# Fitting an antibody Fv to a four helix bundle protein

The surface this antibody covers on its target, a four helix bundle protein, is part helix and part loop, with hydrophobic side chains lying among charged ones. Every structure and outcome here is a computational prediction, and none comes from an assay.

Target: MNHADIEGMTNSRMTNDECQSAESPVYDLEERTAAFAETVIDFVLEIDRGPVTSPLISQLVRSATSVGANYCEADDAESKKDFRHKIGLCRKEARETKYWFRMVVRAMPETKKAARSLWKEANELHLIFSKIRCSCDKA

Starting Fv: VH: QVQLVQSGAEVKKPGSSVKVSCKASGYTDTDEPLSWVRQAPGQGLEWIGGISELLNAINYNAKFQGRVTITVDKSTTTAYMELSSLRSEDTAVYFCARSIMPGLPGEMDVWGQGTTVTVSS VL: DIQMTQSPSSLSASVGDRVTITCKASQSIAFWLAWYQQKPGKAPKFLIYAADDLDSGVPDRFSGSGSGTDFTLTISSLQPEDFATYFCQQYKRLPLTFGQGTKLEIK

Predicted starting complex, target first:
């Protein structure tokens, strides 16, 4: 999957022409990870709970919300080492979130279309944090 | 080895607009944000704004909000900065610069050669 | 906005001298500080990021130090090509802001 496939995942994505709107919100990683988690919460609230789905939903919500929580801690880091570590956690949680989407779709194939859209955002976040961590390792 | 090549010098009258281009050549990584910075003669550096294609976000320095527009043509890997309602104090060299950190405006490791904009009556 | 204040505004030195330039932020920026070198008529040249990490290809006579609000650029043995204006820049918060510059001149 590539970056272009997630263009419609959120309504906050700006285009060239849209950058002239004075009323458009500024979008950053703190807001992007929060919006992702909110969308995941909305997604799971529509899933019927049962012996299989309840544990999967719990894991999905934990990992998805942890991406943003760890990013807030990275933003507050007092050292380069702490920042790098917290970004690493963001990356790990984004990767884990992709896994839980795969499990939810297996348990509930009818969620595939909505889950695919959110999986693409999780994959993009995983890529972003991977690249940020690589930048931290630049001499 | 990214290089940023900017459009040529411009002489403008007060009240008009200028649009400066910045084309990336060589290896390009669209995940890295692009900033615009200006320098008036004998003065320091002033950040105008930046665009992160990865985050689909544009940020402007409030000093320029309402007069500046930053855009990108992905098909040509060219960014543009348009400044309107020009005044004599807008006379400066305008630089584009790439940030190292993907998606976050930050330290600027690659700079364009600069575009001199002169605003005079 | 985070103000960056450099000291001194200008400095005269001889080849071989050790020079230091300081940069003070109006609030903590942790380690999110870069240093640039600029020669007349040229774009700034990236030197140091994250307060103390040298960019690739920058001579090791350049070093950075500091955290929080107080930062220092040091050139351990000044060379003829080092006469330039130096800028610090914070990148903790938008808007990105620069120090006013320190002009390093040959004595």
């Amino acid at each position: 999957m590539n970056h272009a496939d997630i263009e419609g995942m959120t309504n906050s994505r700006m285009t060239n022409d849209e950058c002239q709107s004075a009323e458009s919100p500024v979008y950053d990683l703190e807001e992007r990870t929060a919006a992702f988690a909110e969308t995941v919460i909305d997604f799971v609230l529509e899933i019927d709970r049962g012996p299989v789905t309840s544990p999967l939903i719990s894991q999905l919500v934990r990992s998805a919300t942890s991406v943003g929580a760890n990013y807030c801690e990275a933003d507050d880091a007092e050292s380069k080492k702490d920042f790098r570590h917290k970004i690493g956690l963001c990356r790990k949680e984004a990767r884990e979130t992709k896994y839980w989407f795969r499990m939810v779709v297996r348990a509930m194939p009818e969620t595939k279309k909505a889950a695919r859209s959110l999986w693409k955002e999780a994959n993009e976040l995983h890529l972003i944090f991977s690249k940020i961590r690589c930048s931290c390792d630049k001499a | 080895q990214v290089q940023l090549v900017q459009s040529g010098a411009e002489v403008k009258k007060p009240g008009s607009s200028v649009k400066v281009s910045c084309k990336a050549s060589g290896y390009t990584d669209t995940d890295e944000p692009l900033s615009w910075v200006r320098q008036a003669p004998g003065q320091g550096l002033e950040w105008i704004g930046g665009i992160s294609e990865l985050l689909n976000a544009i940020n402007y320095n409030a000093k320029f909000q309402g007069r500046v527009t930053i855009t990108v043509d992905k098909s040509t890997t060219t960014a543009y900065m348009e400044l309107s309602s020009l005044r004599s104090e807008d006379t400066a060299v305008y630089f584009c610069a790439r940030s190292i950190m993907p998606g976050l405006p930050g330290e600027m490791d690659v700079w364009g050669q600069g575009t001199t904009v002169t605003v005079s009556s | 906005d985070i103000q960056m204040t450099q000291s001194p505004s200008s400095l005269s030195a001889s080849v071989g001298d050790r020079v230091t330039i300081t940069c003070k932020a109006s609030q903590s920026i942790a380690f999110w500080l870069a240093w640039y070198q600029q020669k007349p008529g040229k774009a700034p040249k990236f030197l140091i990021y994250a307060a103390d990490d040298l960019d690739s290809g920058v001579p090791d006579r350049f070093s950075g130090s500091g955290s929080g609000t107080d930062f220092t650029l040091t050139i351990s043995s000044l060379q003829p090509e080092d006469f330039a204006t130096y800028f610090c820049q914070q990148y903790k918060r938008l808007p990105l802001t620069f120090g006013q510059g320190t002009k390093l001149e040959i004595k």

HC and LC mark the binder's heavy and light chains, and residues without a prefix belong to the target. Numbering runs sequentially along each chain. Each mutant is compared with the working design, the best so far. At first that is the starting Fv, which cannot be placed reliably on the target.

## 1. LC D52→N

The predicted effect of LC D52→N is unfavorable for binding. This CDR-L2 swap keeps the side chain's size and removes its negative charge. The charge may be useful, but neither version settles into a pose I can trust, so we keep the aspartate without a structural explanation.

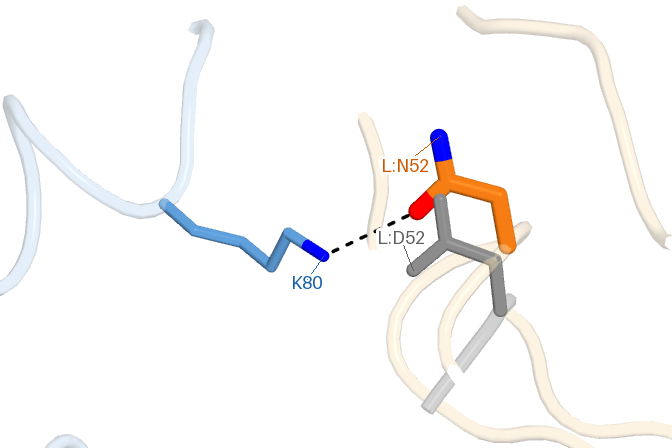
LC D52→N beside target K80, with the old side chain gray, the new one orange and target residues blue. Each close-up shows one of several predicted models, with close polar atoms joined by dashes; the discussion ignores those that don't recur across predictions.

## 2. HC N56→G and LC A30→K

With HC N56→G and LC A30→K, modelled binding deteriorates versus the working design. Glycine removes an amide and can loosen CDR-H2, while lysine adds a long, positive side chain to CDR-L1. The placement stays uncertain and either swap could be responsible, so both are dropped.

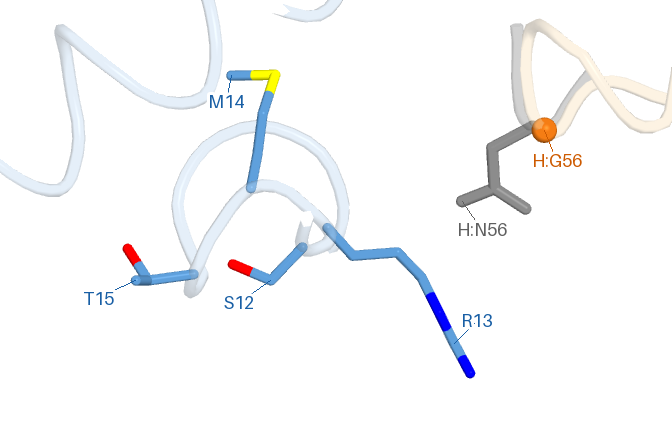
HC N56→G with target S12, R13, M14 and T15.

## 3. HC L54→E and LC W32→V

I'd call HC L54→E with LC W32→V a predicted loser for binding. One puts a charge in place of a hydrophobic CDR-H2 residue, and the other shrinks a large CDR-L1 aromatic. Losing nonpolar surface may hurt, though there are no dependable contacts to check that against. Neither is kept.

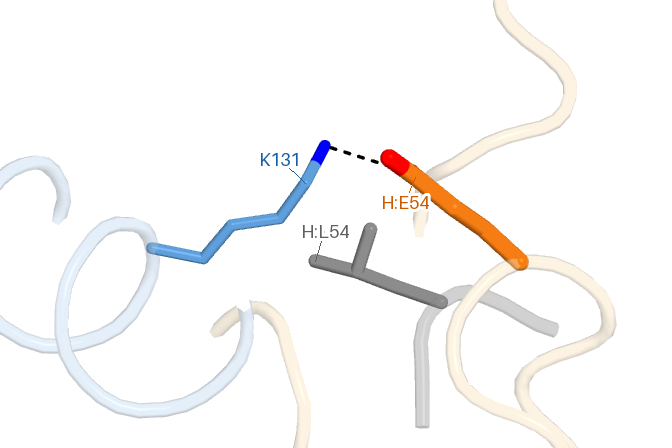
HC L54→E near target K131, with the old binder overlaid on the new pose.

## 4. LC F31→L

LC F31→L comes out unfavorable for computed binding. This CDR-L1 position stays hydrophobic but loses its flat ring, so size or aromatic character may count. With the complex still ill defined, that is only a guess. Phenylalanine stays.

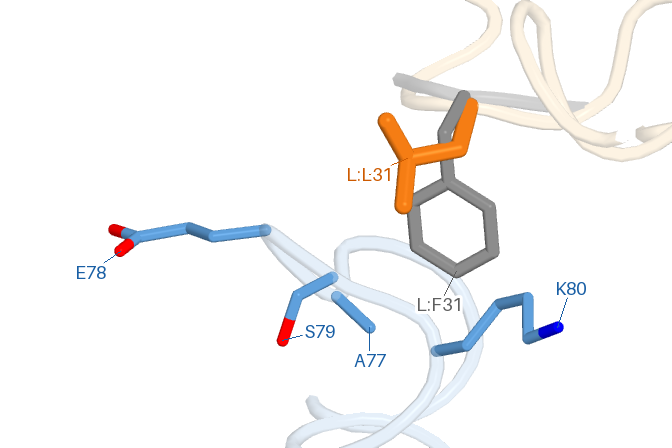
LC F31→L with target A77, E78, S79 and K80, the old binder superposed on the new pose.

## 5. HC A57→L

After HC A57→L, predicted binding falls below that of the working design. Leucine needs much more room than alanine and could crowd CDR-H2, but the model is too uncertain to show it. We keep alanine.

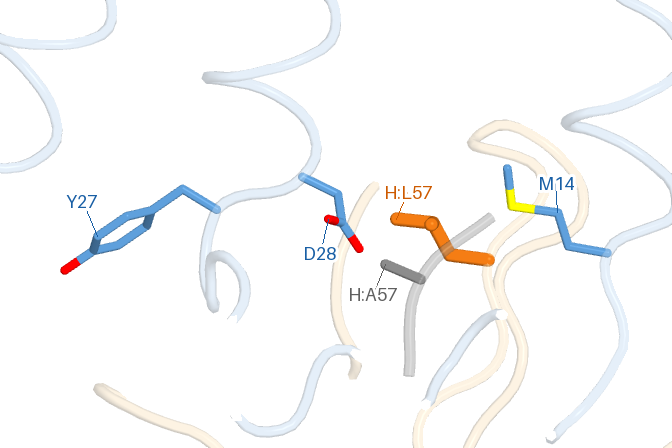
HC A57→L with target M14, Y27 and D28.

## 6. HC N56→L and HC I58→W

I'd count HC N56→L with HC I58→W a loser for modelled binding. Together they add nonpolar bulk to CDR-H2, and the Fv still finds no convincing orientation. I can't separate their effects, and neither goes forward.

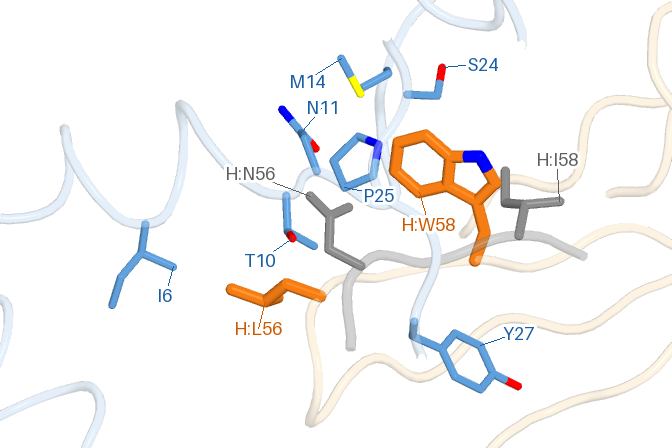
HC N56→L and HC I58→W among target residues including M14, S24, P25 and Y27.

## 7. HC L55→N

The computed effect of HC L55→N on binding is unfavorable. Asparagine brings a polar group of roughly leucine's size to CDR-H2, and an amide is costly to bury without hydrogen-bond partners. That might be the trouble, though neither version gives a reliable interface. The working design is unchanged.

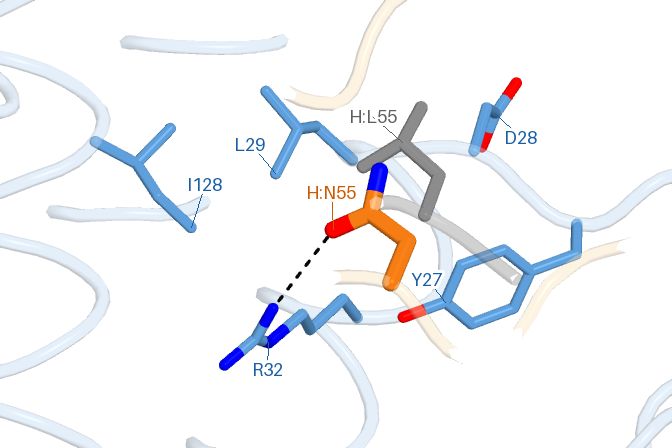
HC L55→N with target Y27, D28, L29, R32 and I128.

## 8. HC L55→I

With HC L55→I, predicted binding improves greatly over the working design. The Fv now takes a well-defined pose, in which the isoleucine rests against target D28, L29 and I128 and its backbone hydrogen-bonds to target R32.

Leucine and isoleucine are isomers, so I read this as a matter of shape. Branching closer to the backbone may fit this junction of loop and helix, or steady CDR-H2, in a way that neither leucine nor asparagine does. This mutant becomes the working design.

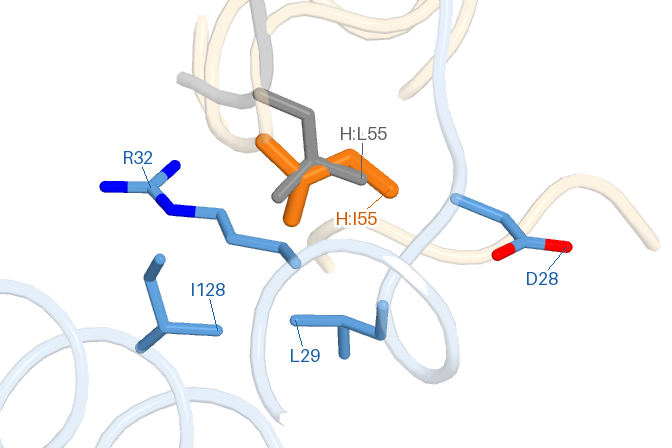
HC L55→I with target D28, L29, R32 and I128.

## 9. HC L104→F and LC R93→L

I'd call HC L104→F with LC R93→L a heavy loser for predicted binding. In the working design, HC L104 in CDR-H3 lies against target L29 and I132, and LC R93 in CDR-L3 forms a salt bridge with D75. The mutant has no trustworthy pose. The ring may be too large for that aliphatic patch, and leucine cannot replace an ion pair. Either could explain the drop, and both swaps are discarded.

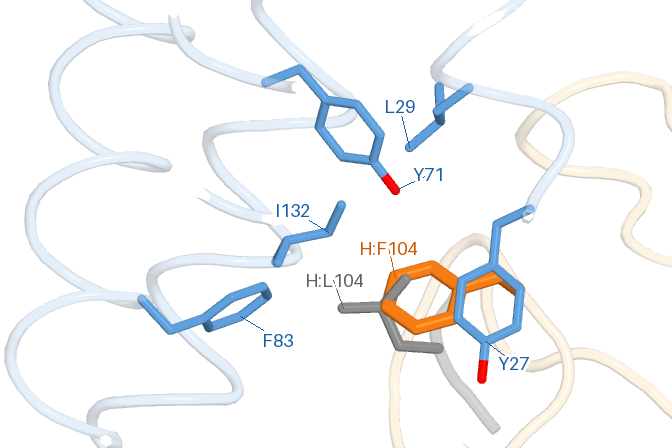
HC L104→F with target Y27, L29, Y71, F83 and I132.

## 10. HC D31→Y and LC A30→L

HC D31→Y with LC A30→L is strongly unfavorable for modelled binding. Beforehand, HC D31 in CDR-H1 lies along target K131 and pairs with its charge, while LC A30 sits against E78. Afterward the placement is uncertain. Tyrosine forfeits the salt bridge and leucine may crowd the target loop, but I can't divide the blame. We keep neither.

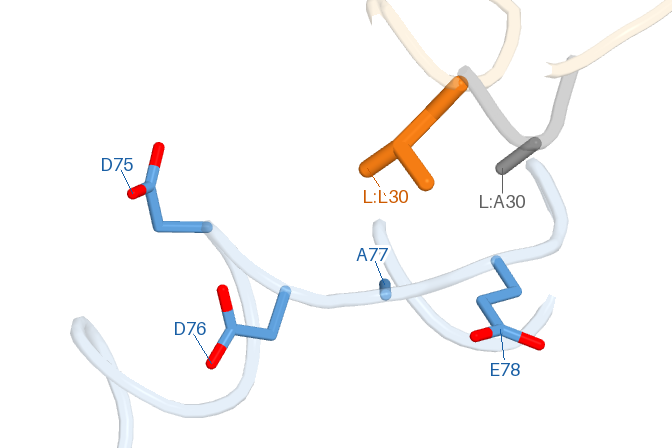
LC A30→L with target D75, D76, A77 and E78.

## 11. LC Y49→W and LC R93→S

With LC Y49→W and LC R93→S, computed binding deteriorates sharply. The framework residue LC Y49 only grazes target K138 and A139, whereas LC R93 has its salt bridge to D75. Again the defined pose is lost, and the swaps are dropped. Both mutants lacking this arginine fare badly, which suggests it matters, although each carries a second swap.

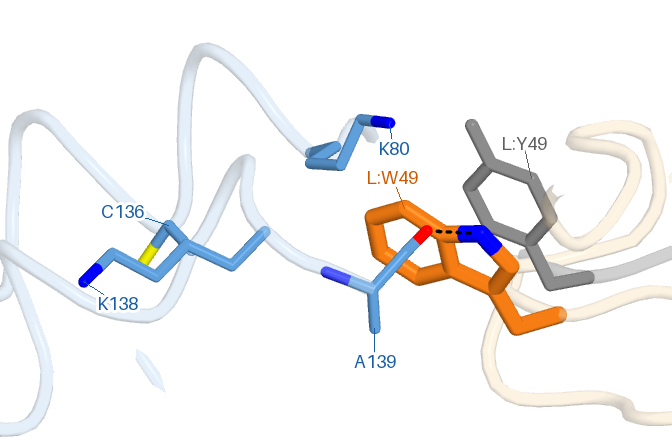
LC Y49→W with target K80, C136, K138 and A139.

## 12. HC E32→Y and LC W32→R

I'd call HC E32→Y with LC W32→R a big winner for predicted binding. Where LC W32 leans on target F83, the arginine hydrogen-bonds to the backbone of A74 and D75. These lie near the end of a helix, where exposed carbonyls suit a positive hydrogen-bond donor.

CDR-H2 also gains contacts: HC N56 makes a main-chain hydrogen bond with the backbone of V26, HC A57 meets V26, and HC I58 meets P25. HC position 32, in CDR-H1, makes no lasting target contact in either form, though it could help indirectly. Both swaps enter the working design.

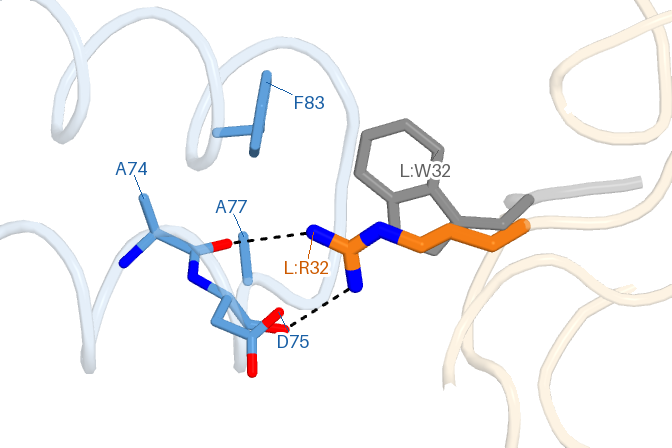
LC W32→R with target A74, D75, A77 and F83.

## 13. HC E107→G and LC F31→W

The predicted effect of HC E107→G with LC F31→W is favorable for binding. LC F31 lies across target E78, S79 and K80. Tryptophan covers S79, K80 and F83 and adds a hydrogen bond to the S79 backbone, which neither a phenylalanine nor a leucine side chain can offer. Next door, LC R32 now rests against D75 and F83 and forms a salt bridge with D75.

In exchange, the model loses the backbone hydrogen bond from HC I58 to V26, the contact of HC M101 with I132, and the salt bridge from LC K92 to D76. HC position 107, in CDR-H3, has no persistent target contact either way. The tryptophan is easier to rationalize, but the gain belongs to the pair, and both are kept.

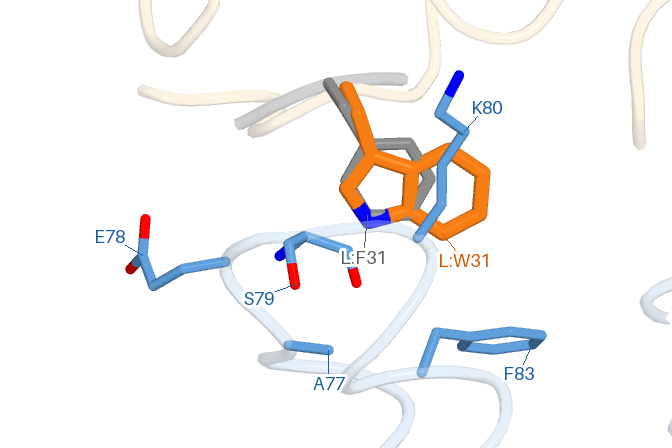
LC F31→W with target A77, E78, S79, K80 and F83.

## 14. LC D52→R

With LC D52→R, modelled binding weakens relative to the working design. The aspartate forms a salt bridge with target K80, while arginine finds no stable partner and may be repelled by the lysine. New contacts of HC A57 with Y27 and HC M101 with F83 apparently don't compensate, and LC R32 loses its close packing against D75. The earlier asparagine result also fits a preference for negative charge here. Aspartate stays.

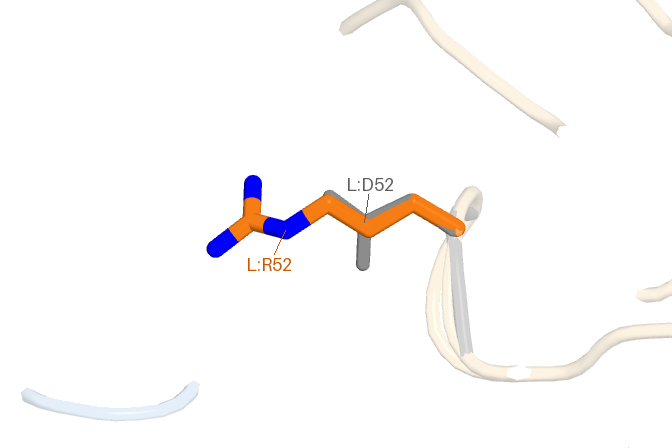
LC D52→R, with the old binder overlaid on the new pose and no target residue near enough to draw.

## 15. HC M101→Q

I'd call HC M101→Q about neutral for predicted binding. This CDR-H3 methionine only brushes target F83, I132 and S135, and glutamine touches F83 and S135 just as lightly, which may be why a polar replacement is tolerated. LC R32 loses its salt bridge to D75 and its packing against D75 and F83, so the contacts don't fully explain the tie. We keep methionine.

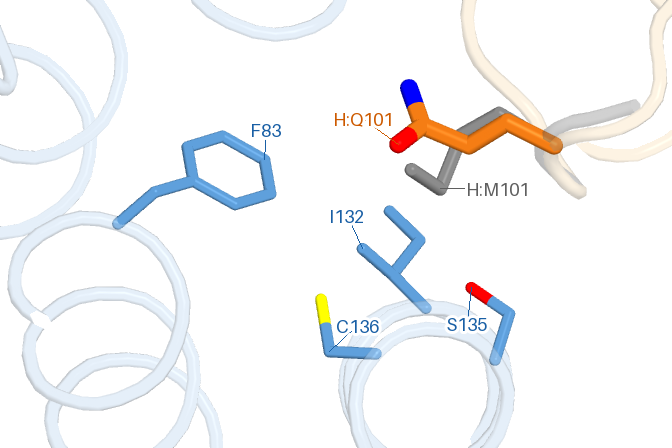
HC M101→Q with target F83, I132, S135 and C136.

## The best design and what the target wants

Mutant 13 is the best overall, with far better predicted binding than the start and a confidently modelled interface. It carries HC E32→Y, HC L55→I, HC E107→G, LC F31→W and LC W32→R.

Final Fv: VH: QVQLVQSGAEVKKPGSSVKVSCKASGYTDTDYPLSWVRQAPGQGLEWIGGISELINAINYNAKFQGRVTITVDKSTTTAYMELSSLRSEDTAVYFCARSIMPGLPGGMDVWGQGTTVTVSS VL: DIQMTQSPSSLSASVGDRVTITCKASQSIAWRLAWYQQKPGKAPKFLIYAADDLDSGVPDRFSGSGSGTDFTLTISSLQPEDFATYFCQQYKRLPLTFGQGTKLEIK

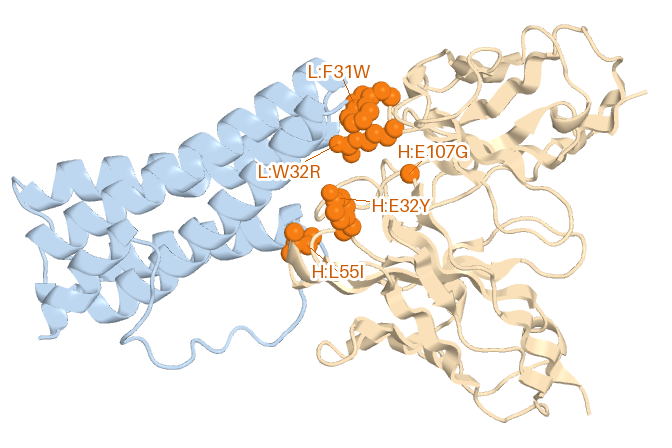
The whole final complex, with the target pale blue, the binder pale orange and side chains that differ from the start as orange spheres.

On the heavy chain, the predictions favor aliphatic side chains over target L29, I128 and I132, supplied by HC L54, HC I55 and HC L104. Of these, the isoleucine has the clearest support, from a single swap. Around that patch, HC N56 through HC N59 follow the target loop from S24 to Y27, HC P102 rests on K131 and S135, and the acidic HC D31 pairs with K131.

On the light chain, they favor complementary charges and hydrogen bonds to the target's backbone. LC R32 engages A74 and D75, LC R93 pairs with D75 and D76, and LC D52 and LC D53 pair with K80. A large aromatic donor, LC W31, spans S79, K80 and F83, with the small LC A30 and LC A50 against E78 and K80, respectively.

The predictions argue against leucine or asparagine at HC 55, leucine at HC 57 or LC 31, and removing or reversing the charge at LC 52. Less firmly, because the swaps come in pairs, they discourage enlarging HC L104 or LC A30, replacing HC N56, charging HC L54, and giving up the salt bridges of HC D31 and LC R93.